The target is a bacterial four-helix bundle protein. The site lies along its last helix and takes in the nearby N-terminal segment and part of the middle of the chain. The binder is a helical minibinder of 68 residues.

Target sequence: MAYLRMEDTDVYLRATKLSNLAYGIVGAWEFLPQRTVGIQLVRALDSIGANLVEGDGRETRADGVRFLVMARASARESRHWLGVARDRALINEPEASQMNEEITVVGKMVSKMIEVRKATRAVREETASYDPLKSVG

Starting binder: DDEVDEFEDEADDFIVRNFSFKSDDDIKKILSLYREFVRPLRKASNPGEARETFREFMEKAKILLRDR

A model of the two together, with the target as the first chain:
């Protein structure tokens, strides 16, 4: 096969690099913040990649878009927990700024994937409605 | 028909993975090519014709990907 798997795409690699960075940062925190804010932040970031993979290769295209929407929602949730971590002085400003920028990039990339998937779905649906008896034969 | 669905799914996945982050012009071009692929694919009279239609799509799509 001459084309990329989801796991080889730039969006997936950025998402997993970001979650691994957060994992390392959280790993240095004291027990309370680690077990509260840390778990939430890492889980939200890990969910971006998990949802990208879950949506990949699905038999129905509606399910694929749904998982991309969930990946974008996970990116928004991770921004929330990053904000909490910043407000509690658990992460310094350069780290918070770097991570916030990367969350934004990943979110925009996922939004673009949603647009493209919807466009291919529209082409297939357009053709299917033109030939409605195909599902019988 | 199962072959047609598989080829359409494969093309969809290829487009999303490889063109989502290209320019809007490139995305427009690949979607136009995709429309020209789906119509004849669904009219293929045998598996060989379907495979040839898919191969032609992939050849053109890869050219678009490389030229950009």
């Amino acid at each position: 096969m001459a084309y990329l798997r989801m796991e080889d795409t730039d969006v997936y690699l950025r998402a997993t690099k970001l979650s691994n960075l957060a994992y390392g940062i959280v790993g240095a925190w004291e027990f309370l913040p680690q077990r509260t804010v840390g778990i939430q932040l890492v889980r939200a970031l890990d969910s971006i990649g998990a949802n990208l993979v879950e949506g990949d290769g699905r038999e129905t295209r509606a399910d694929g878009v749904r998982f991309l929407v969930m990946a974008r929602a996970s990116a928004r949730e991770s921004r929330h927990w990053l904000g909490v971590a910043r407000d509690r002085a658990l992460i310094n400003e350069p780290e918070a700024s770097q991570m916030n920028e990367e969350i934004t990039v990943v979110g925009k990339m996922v939004s673009k994937m949603i647009e493209v998937r919807k466009a291919t779905r529209a082409v297939r649906e357009e053709t299917a409605s033109y030939d409605p008896l195909k599902s019988v034969g | 028909d199962d072959e047609v669905d598989e080829f359409e799914d494969e093309a969809d996945d290829f487009i999303v993975r490889n063109f989502s982050f290209k320019s809007d012009d490139d995305i427009k071009k690949i979607l136009s090519l995709y429309r020209e692929f789906v119509r004849p694919l669904r009219k293929a009279s045998n598996p060989g014709e379907a495979r040839e239609t898919f191969r032609e799509f992939m050849e053109k799509a890869k050219i678009l990907l490389r030229d950009r």

In the starting model, the binder's first and second helices, with the loop between them, lie against the target's last helix from about Met109 to Thr127. All structures and effects on binding described here are estimates from a structure prediction model, and none is measured. Each variant is compared with the parent, meaning the best design up to that point.

## Variant 1: D9V, Y34Q, R42F

D9V, Y34Q and R42F together vs. the parent: predicted to be much weaker. In the first helix, Asp9 forms a salt bridge with target Arg124, whereas Val9 only grazes target Arg61. In the second, Tyr34 rests against target Thr120, Val123 and Arg124, while Gln34 hydrogen-bonds to Thr120 and the Val116 backbone. Phe42 lies against target Arg124 and Thr127 but lacks the hydrogen bond from Arg42 to the Arg124 backbone.

The binder shifts, and its Asp12 also loses a salt bridge to target Arg124. New pairings through binder Asp5 and Glu8 apparently do not compensate. No single mutation can be blamed, and the parent stays.

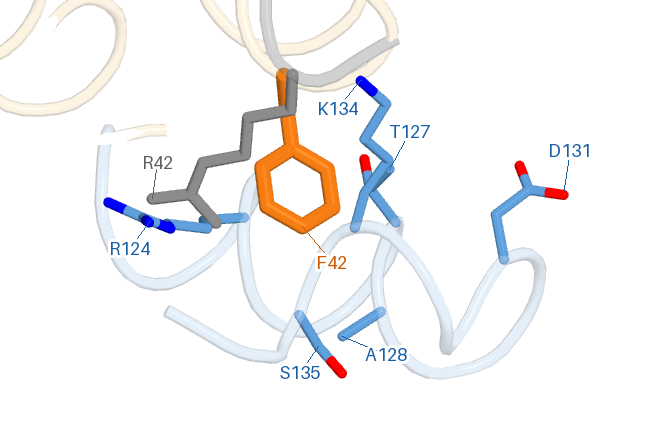
R42F near target Arg124 and Thr127, with the old binder overlaid on the new pose; in the close-ups the old side chain is gray, the new one orange and target residues blue. Throughout, dashed lines are the polar contacts of just the one model drawn; the text goes by what most predictions agree on, which may be fewer bonds.

## Variant 2: E10W, I15H, R17M

With E10W, I15H and R17M, the predicted affinity of the binder for the target falls sharply. The model cannot place this variant reliably, so only the old contacts offer clues. All three positions are in the first helix. Glu10 hardly reaches target Met1, Ile15 leans on target Thr120, and Arg17 engages the target's N-terminal segment and Asp56. The mutations remove two charges and put a polar ring in place of a hydrophobic contact, but their effects cannot be separated. None is kept.

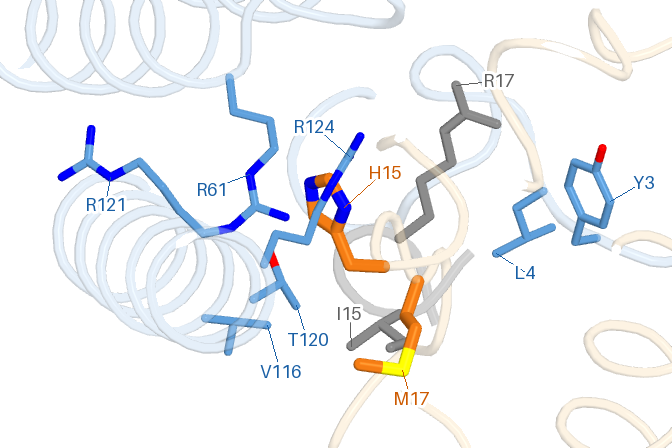
R17M and I15H in the parent's pose, with target Tyr3, Leu4, Val116 and Thr120.

## Variant 3: R17V

On the matter of R17V, predicted binding suffers badly, and no dependable complex emerges. In the parent, Arg17 lies along target Arg5 and Thr9, hydrogen-bonds to the Leu4 backbone and forms a salt bridge with Asp56. Valine is probably too short to reach these partners, and its branching suits a helix poorly. Arg17 stays.

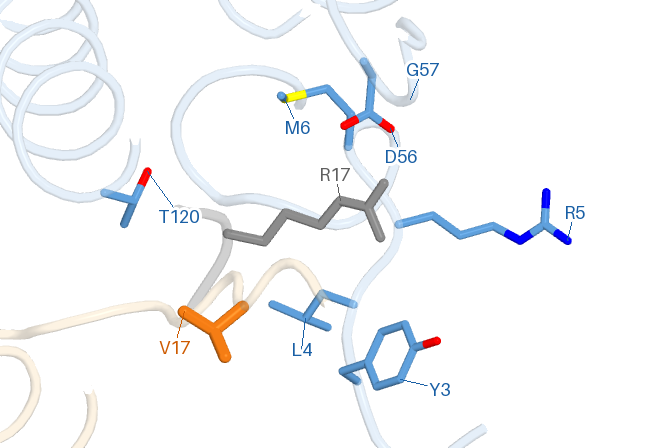
R17V in the parent's pose, with target Leu4, Arg5, Met6 and Asp56.

## Variant 4: S20R

When S20R is introduced into the parent, predicted binding to the target is left essentially unchanged. Ser20, in the loop after the first helix, touches target Met113. Arg20 reaches target Asp10 instead and forms a salt bridge. Binder Phe19 gains contact with target Lys112 and Val116, while binder Ile15 leaves Thr120. Gains and losses seem to cancel, and Ser20 is retained.

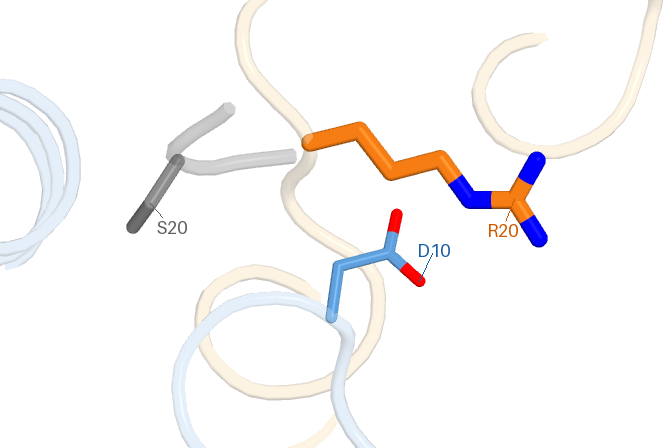
S20R beside target Asp10, with the old binder overlaid on the new pose.

## Variant 5: I15V, R17F, F21I

I15V, R17F and F21I together vs. the parent: predicted to be far weaker, with no trustworthy placement. Valine shortens the binder side chain that meets target Thr120, and phenylalanine cannot make the polar contacts of Arg17. Isoleucine replaces the loop's Phe21 ring, which covers target Val11, Met109 and Met113. Any of these could contribute, and all are dropped.

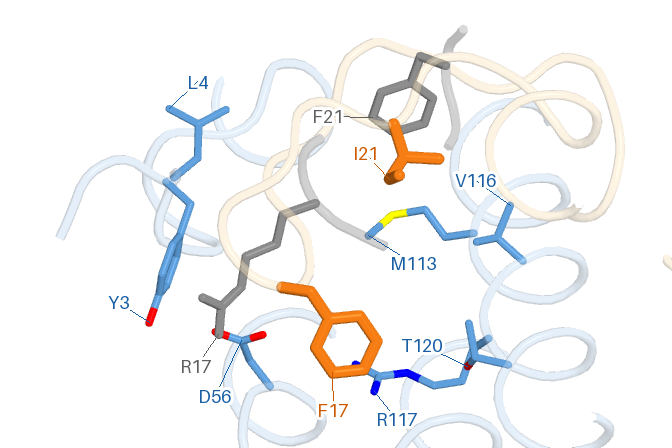
R17F and F21I in the parent's pose, with target Leu4, Asp56, Met113 and Val116.

## Variant 6: N18R, R35K, V38L

With N18R, R35K and V38L, predicted affinity falls. At the end of the first helix, Arg18 only skims the target's N-terminal segment, as Asn18 does. In the second helix, Lys35 preserves the contact of Arg35 with target Val123 and its salt bridge to Glu126. Leu38 adds target Val123 and Arg124 to the Thr127 contact of Val38. Binder Ser20 leaves target Met113, but other contacts appear, so the interface does not readily explain the decline. The parent stands.

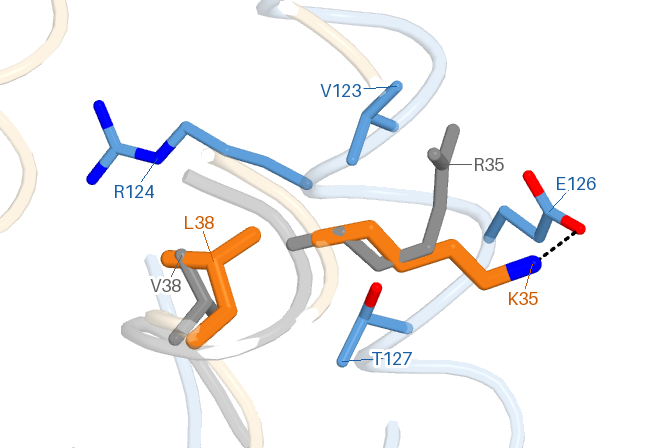
V38L and R35K with target Val123, Arg124, Glu126 and Thr127.

## Variant 7: E8K

On the matter of E8K, modelled binding suffers severely. Glu8, in the first helix, lies against target Arg124 and forms a salt bridge with it, while the Lys8 variant finds no convincing position on the target. The charge reversal presumably turns attraction into repulsion on an arginine-rich surface. Glu8 stays.

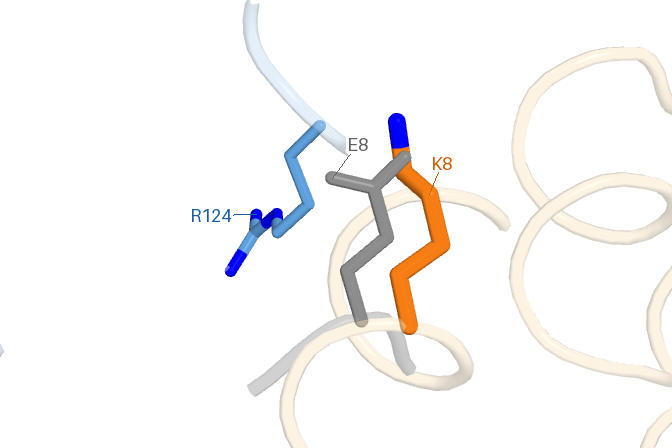
E8K beside target Arg124.

## Variant 8: Y34F

When Y34F is introduced into the parent, predicted binding is improved. Phe34 sits against the same target residues as Tyr34: Thr120, Val123 and Arg124. Only the hydroxyl is gone, and since it has no evident hydrogen-bond partner on the target, a plain ring may be easier to bury.

Binder Asp12 also gains a salt bridge to target Arg117 and a hydrogen bond to Thr120, although binder Glu8 and Val16 lose some packing. This variant becomes the parent.

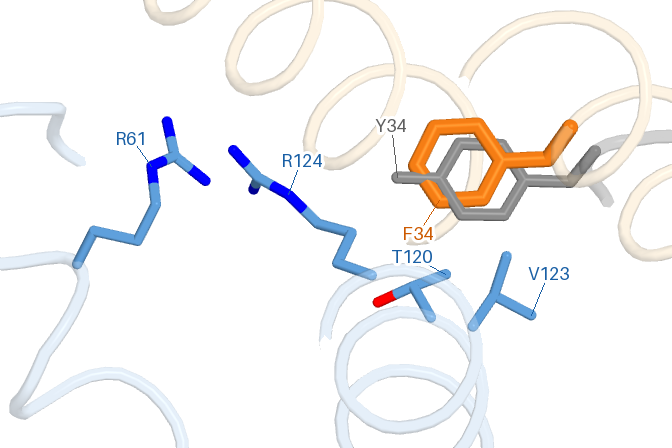
Y34F with target Thr120, Val123 and Arg124.

## Variant 9: K43N

K43N vs. the parent: predicted to be equivalent. Neither lysine nor asparagine at this second-helix position makes a lasting contact with the target, which probably explains why removing the charge matters so little. The parent is unchanged.

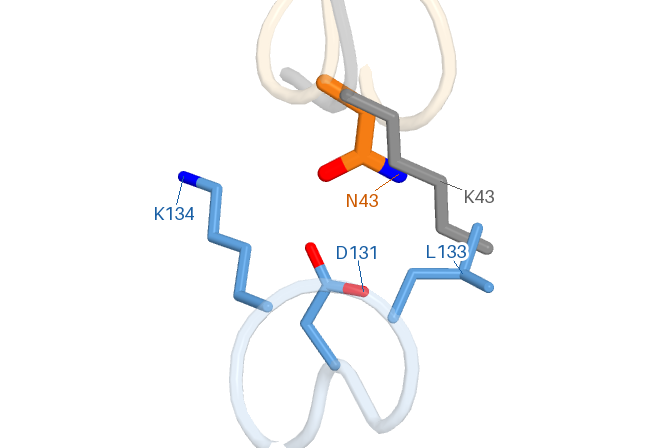
K43N with target Asp131, Leu133 and Lys134.

## Variant 10: R17Y, V38I, K43N

With R17Y, V38I and K43N, predicted affinity rises. In the parent, Arg17 touches target Leu4 and Arg5 and pairs with Asp56. Tyr17 keeps these neighbors, trades the salt bridge for a hydrogen bond to Asp56, and extends to target Met6, Thr9 and Met113. Ile38 meets target Thr127 as Val38 does, and Asn43 remains uninvolved. Elsewhere, binder Glu6 gains a salt bridge to target Arg61, while binder Ile27 leaves Val116.

The broader packing of Tyr17 is a plausible cause. K43N alone is neutral, but nothing separates R17Y from V38I. All three are carried forward in the new parent.

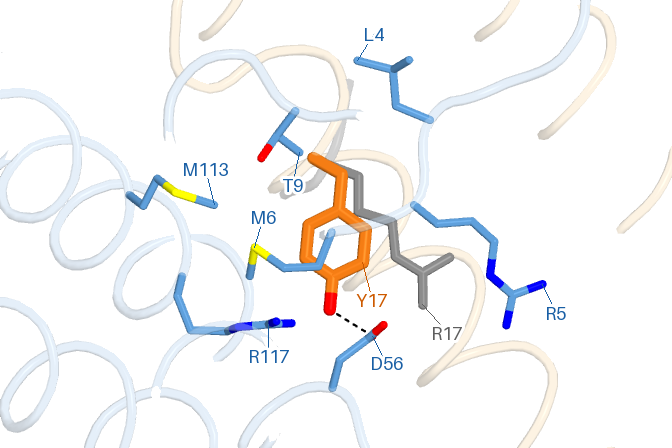
R17Y among target Leu4, Arg5, Met6, Thr9, Asp56 and Met113.

## Variant 11: D13Y

On the matter of D13Y, predicted binding suffers. Asp13, in the first helix, sits close to the like charge of target Asp56 but forms salt bridges with Arg61 and Arg117. Tyr13 removes the repulsion, hydrogen-bonds to Asp56 and rests against Arg61, at the cost of both bridges. Binder Tyr17 also loses target Leu4 and Arg5. The acid's attraction to the arginines seems to outweigh its unfavorable neighbor, and Asp13 stays.

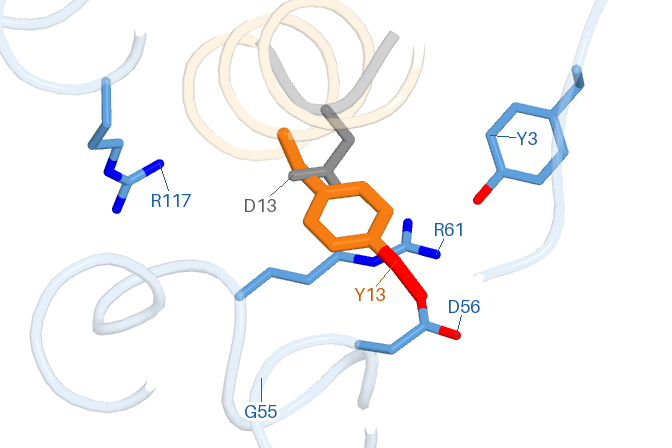
D13Y with target Asp56, Arg61 and Arg117.

## Variant 12: L31S

When L31S is introduced into the parent, predicted binding is greatly weakened, and the model settles on no reliable complex. Leu31, in the second helix, covers target Ala119 and Thr120. Small, polar serine probably leaves that patch unfilled and may also destabilize the binder's helix. Leu31 is kept.

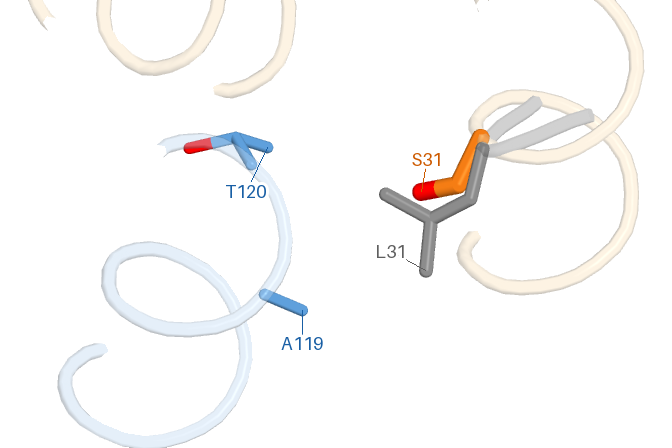
L31S in the parent's pose, with target Ala119 and Thr120.

## Variant 13: Y17M

Y17M vs. the parent: predicted to be about equal. Met17 retains the contacts of Tyr17 with target Leu4, Arg5, Met6 and Thr9, but not those with Asp56 and Met113. Neither the ring nor its hydrogen bond appears essential, so reaching the N-terminal segment may be what counts. Methionine is thus tolerated in this parent, which cautions against blaming R17M alone for variant 2. Tyr17 remains.

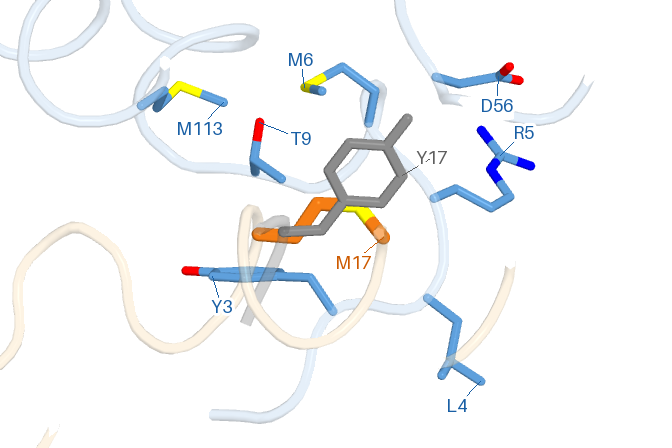
Y17M with target Leu4, Arg5, Met6, Thr9 and Asp56.

## Variant 14: I38K, R39Y, R66K

With I38K, R39Y and R66K, predicted affinity falls steeply, leaving no credible bound arrangement. In the parent, Ile38 rests on target Thr127, neighboring Arg39 only brushes Thr127 and Ala128, and Arg66 in the binder's tail has no steady partner. I38K is the likeliest suspect, since it replaces a hydrophobic contact with a positive charge near target Arg124, but it is not tested alone. All three are discarded.

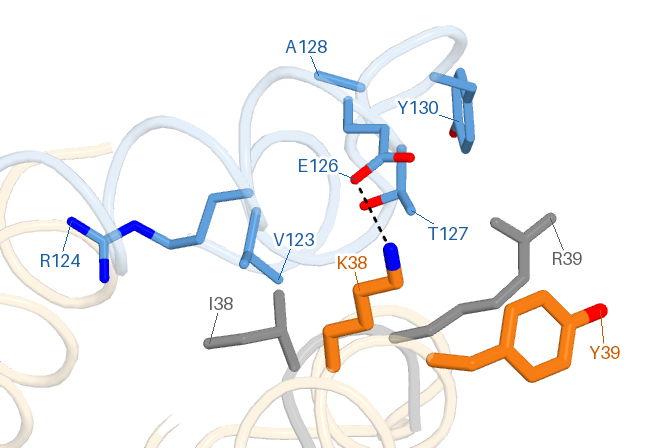
I38K and R39Y with target Arg124, Thr127, Ala128 and Tyr130.

## Variant 15: R35F

On the matter of R35F, predicted binding suffers heavily, and the variant's position on the target is uncertain. Binder Arg35 lays its long side chain against target Val123 and pairs its charged tip with Glu126. Phenylalanine offers hydrophobic surface but no charge, so the lost salt bridge or the rigid ring's poor fit may be responsible. Arg35 stays.

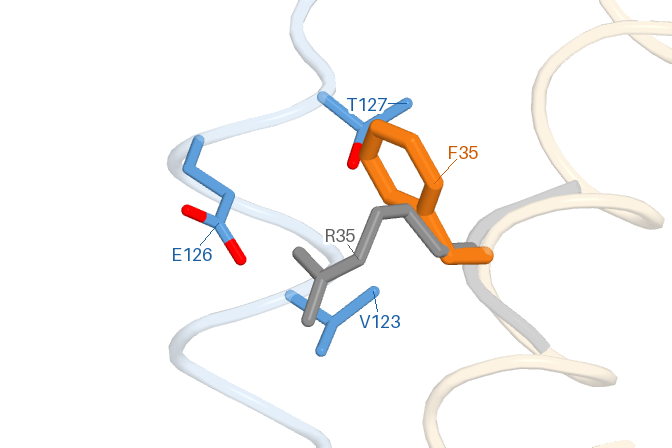
R35F in the parent's pose, with target Val123, Glu126 and Thr127.

## Variant 16: S20D

When S20D is introduced into the parent, predicted binding is weakened. The loop's Ser20 now touches target Met113 and Val116, whereas Asp20 holds no stable contact. Binder Asp24 also comes near the like charge of target Glu115, and binder Glu6 loses its bridge to Arg61. A short acid may suit this hydrophobic patch poorly and, unlike the arginine of variant 4, cannot pair with target Asp10. Ser20 is retained.

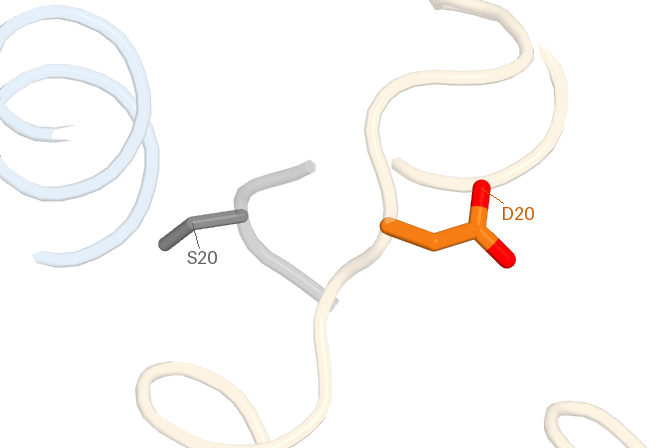
S20D, with the old binder overlaid on the new pose and no target residue near enough to draw.

## Variant 17: L31Y

L31Y vs. the parent: predicted to be much weaker, with no well-defined complex. Tyrosine is probably too bulky for the space that binder Leu31 occupies against target Ala119 and Thr120. Taken with L31S, this suggests a need for a medium-sized, nonpolar side chain. The parent holds.

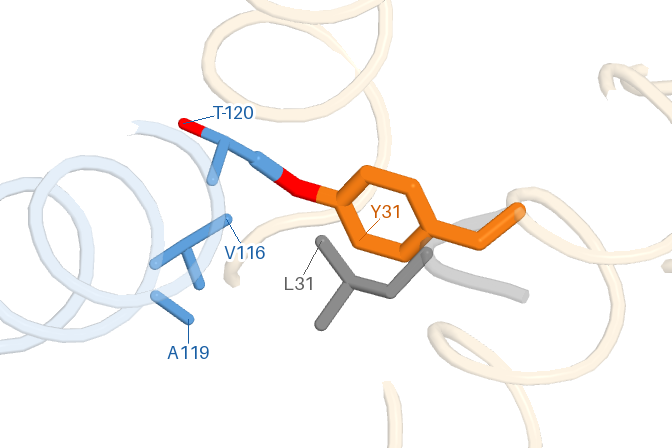
L31Y with target Val116, Ala119 and Thr120.

## Variant 18: E8Q, D12N, D24P

With E8Q, D12N and D24P, predicted affinity falls drastically, and the model offers no placement worth interpreting. In the parent, Glu8 pairs with target Arg124, while Asp12 bridges target Arg117, Arg121 and Arg124 and hydrogen-bonds to Thr120. Asp24, at the start of the second helix, pairs with target Lys112. The amides keep roughly the same shapes without the charge, and proline removes another acid while constraining the backbone. Lost charge pairing is a reasonable explanation for the group, though individual shares are unknown. None is kept.

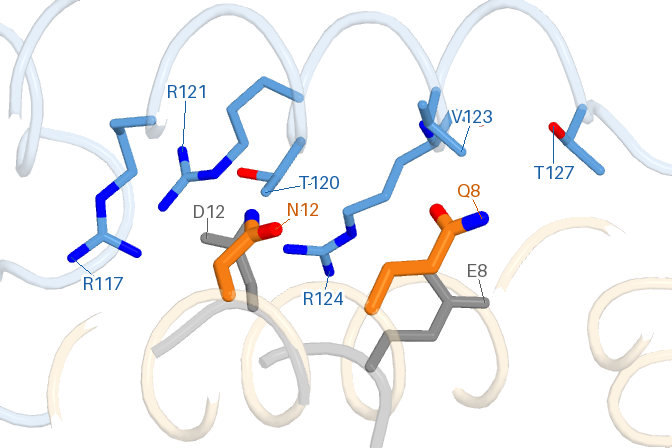
D12N and E8Q in the parent's pose, with target Arg117, Thr120, Arg121 and Arg124.

## The final design

The best design is variant 10, carrying R17Y, Y34F, V38I and K43N relative to the start. It is predicted to bind better than the starting binder, and its interface is modelled with confidence.

Final binder: DDEVDEFEDEADDFIVYNFSFKSDDDIKKILSLFREFIRPLRNASNPGEARETFREFMEKAKILLRDR

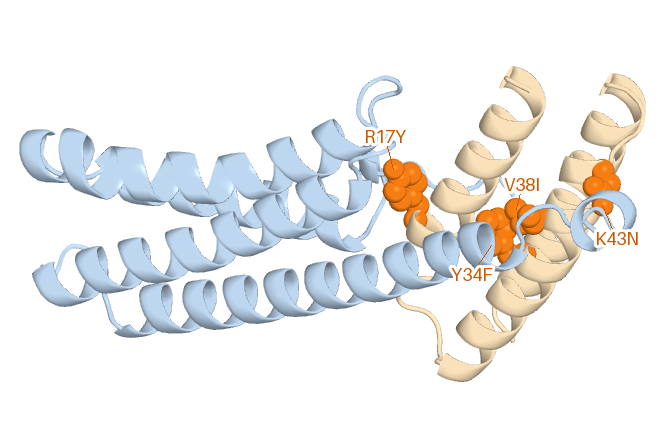
The whole final complex, with the target pale blue, the binder pale orange and the side chains that differ from the start as orange spheres.

## What this target wants

The predictions favor an acidic face on the binder's first helix, where Glu6, Glu8, Asp9, Asp12 and Asp13 meet target Arg61, Arg117, Arg121 and Arg124. Single mutations support this at positions 8 and 13, where lysine and tyrosine respectively weaken predicted binding. Elsewhere, binder Asp24 pairs with target Lys112, and position 35 favors a long, positive side chain facing target Glu126.

The modelled interface also relies on well-fitted hydrophobic contacts along the target's last helix. Binder Ile15, Val16 and Phe21 cover the stretch from Met109 to Thr120, and Leu31, Phe34 and Ile38 continue to Thr127. Position 31 favors leucine over a smaller polar or larger aromatic residue, and position 34 favors phenylalanine over tyrosine. Position 17 favors a side chain large enough to reach the target's N-terminal segment, with tyrosine and methionine performing alike.

Binder position 43 tolerates lysine or asparagine, and position 20 serine or arginine. The predictions argue against removing the first helix's acids, placing valine at 17 or aspartate at 20, changing the size of residue 31 markedly, and putting phenylalanine at 35.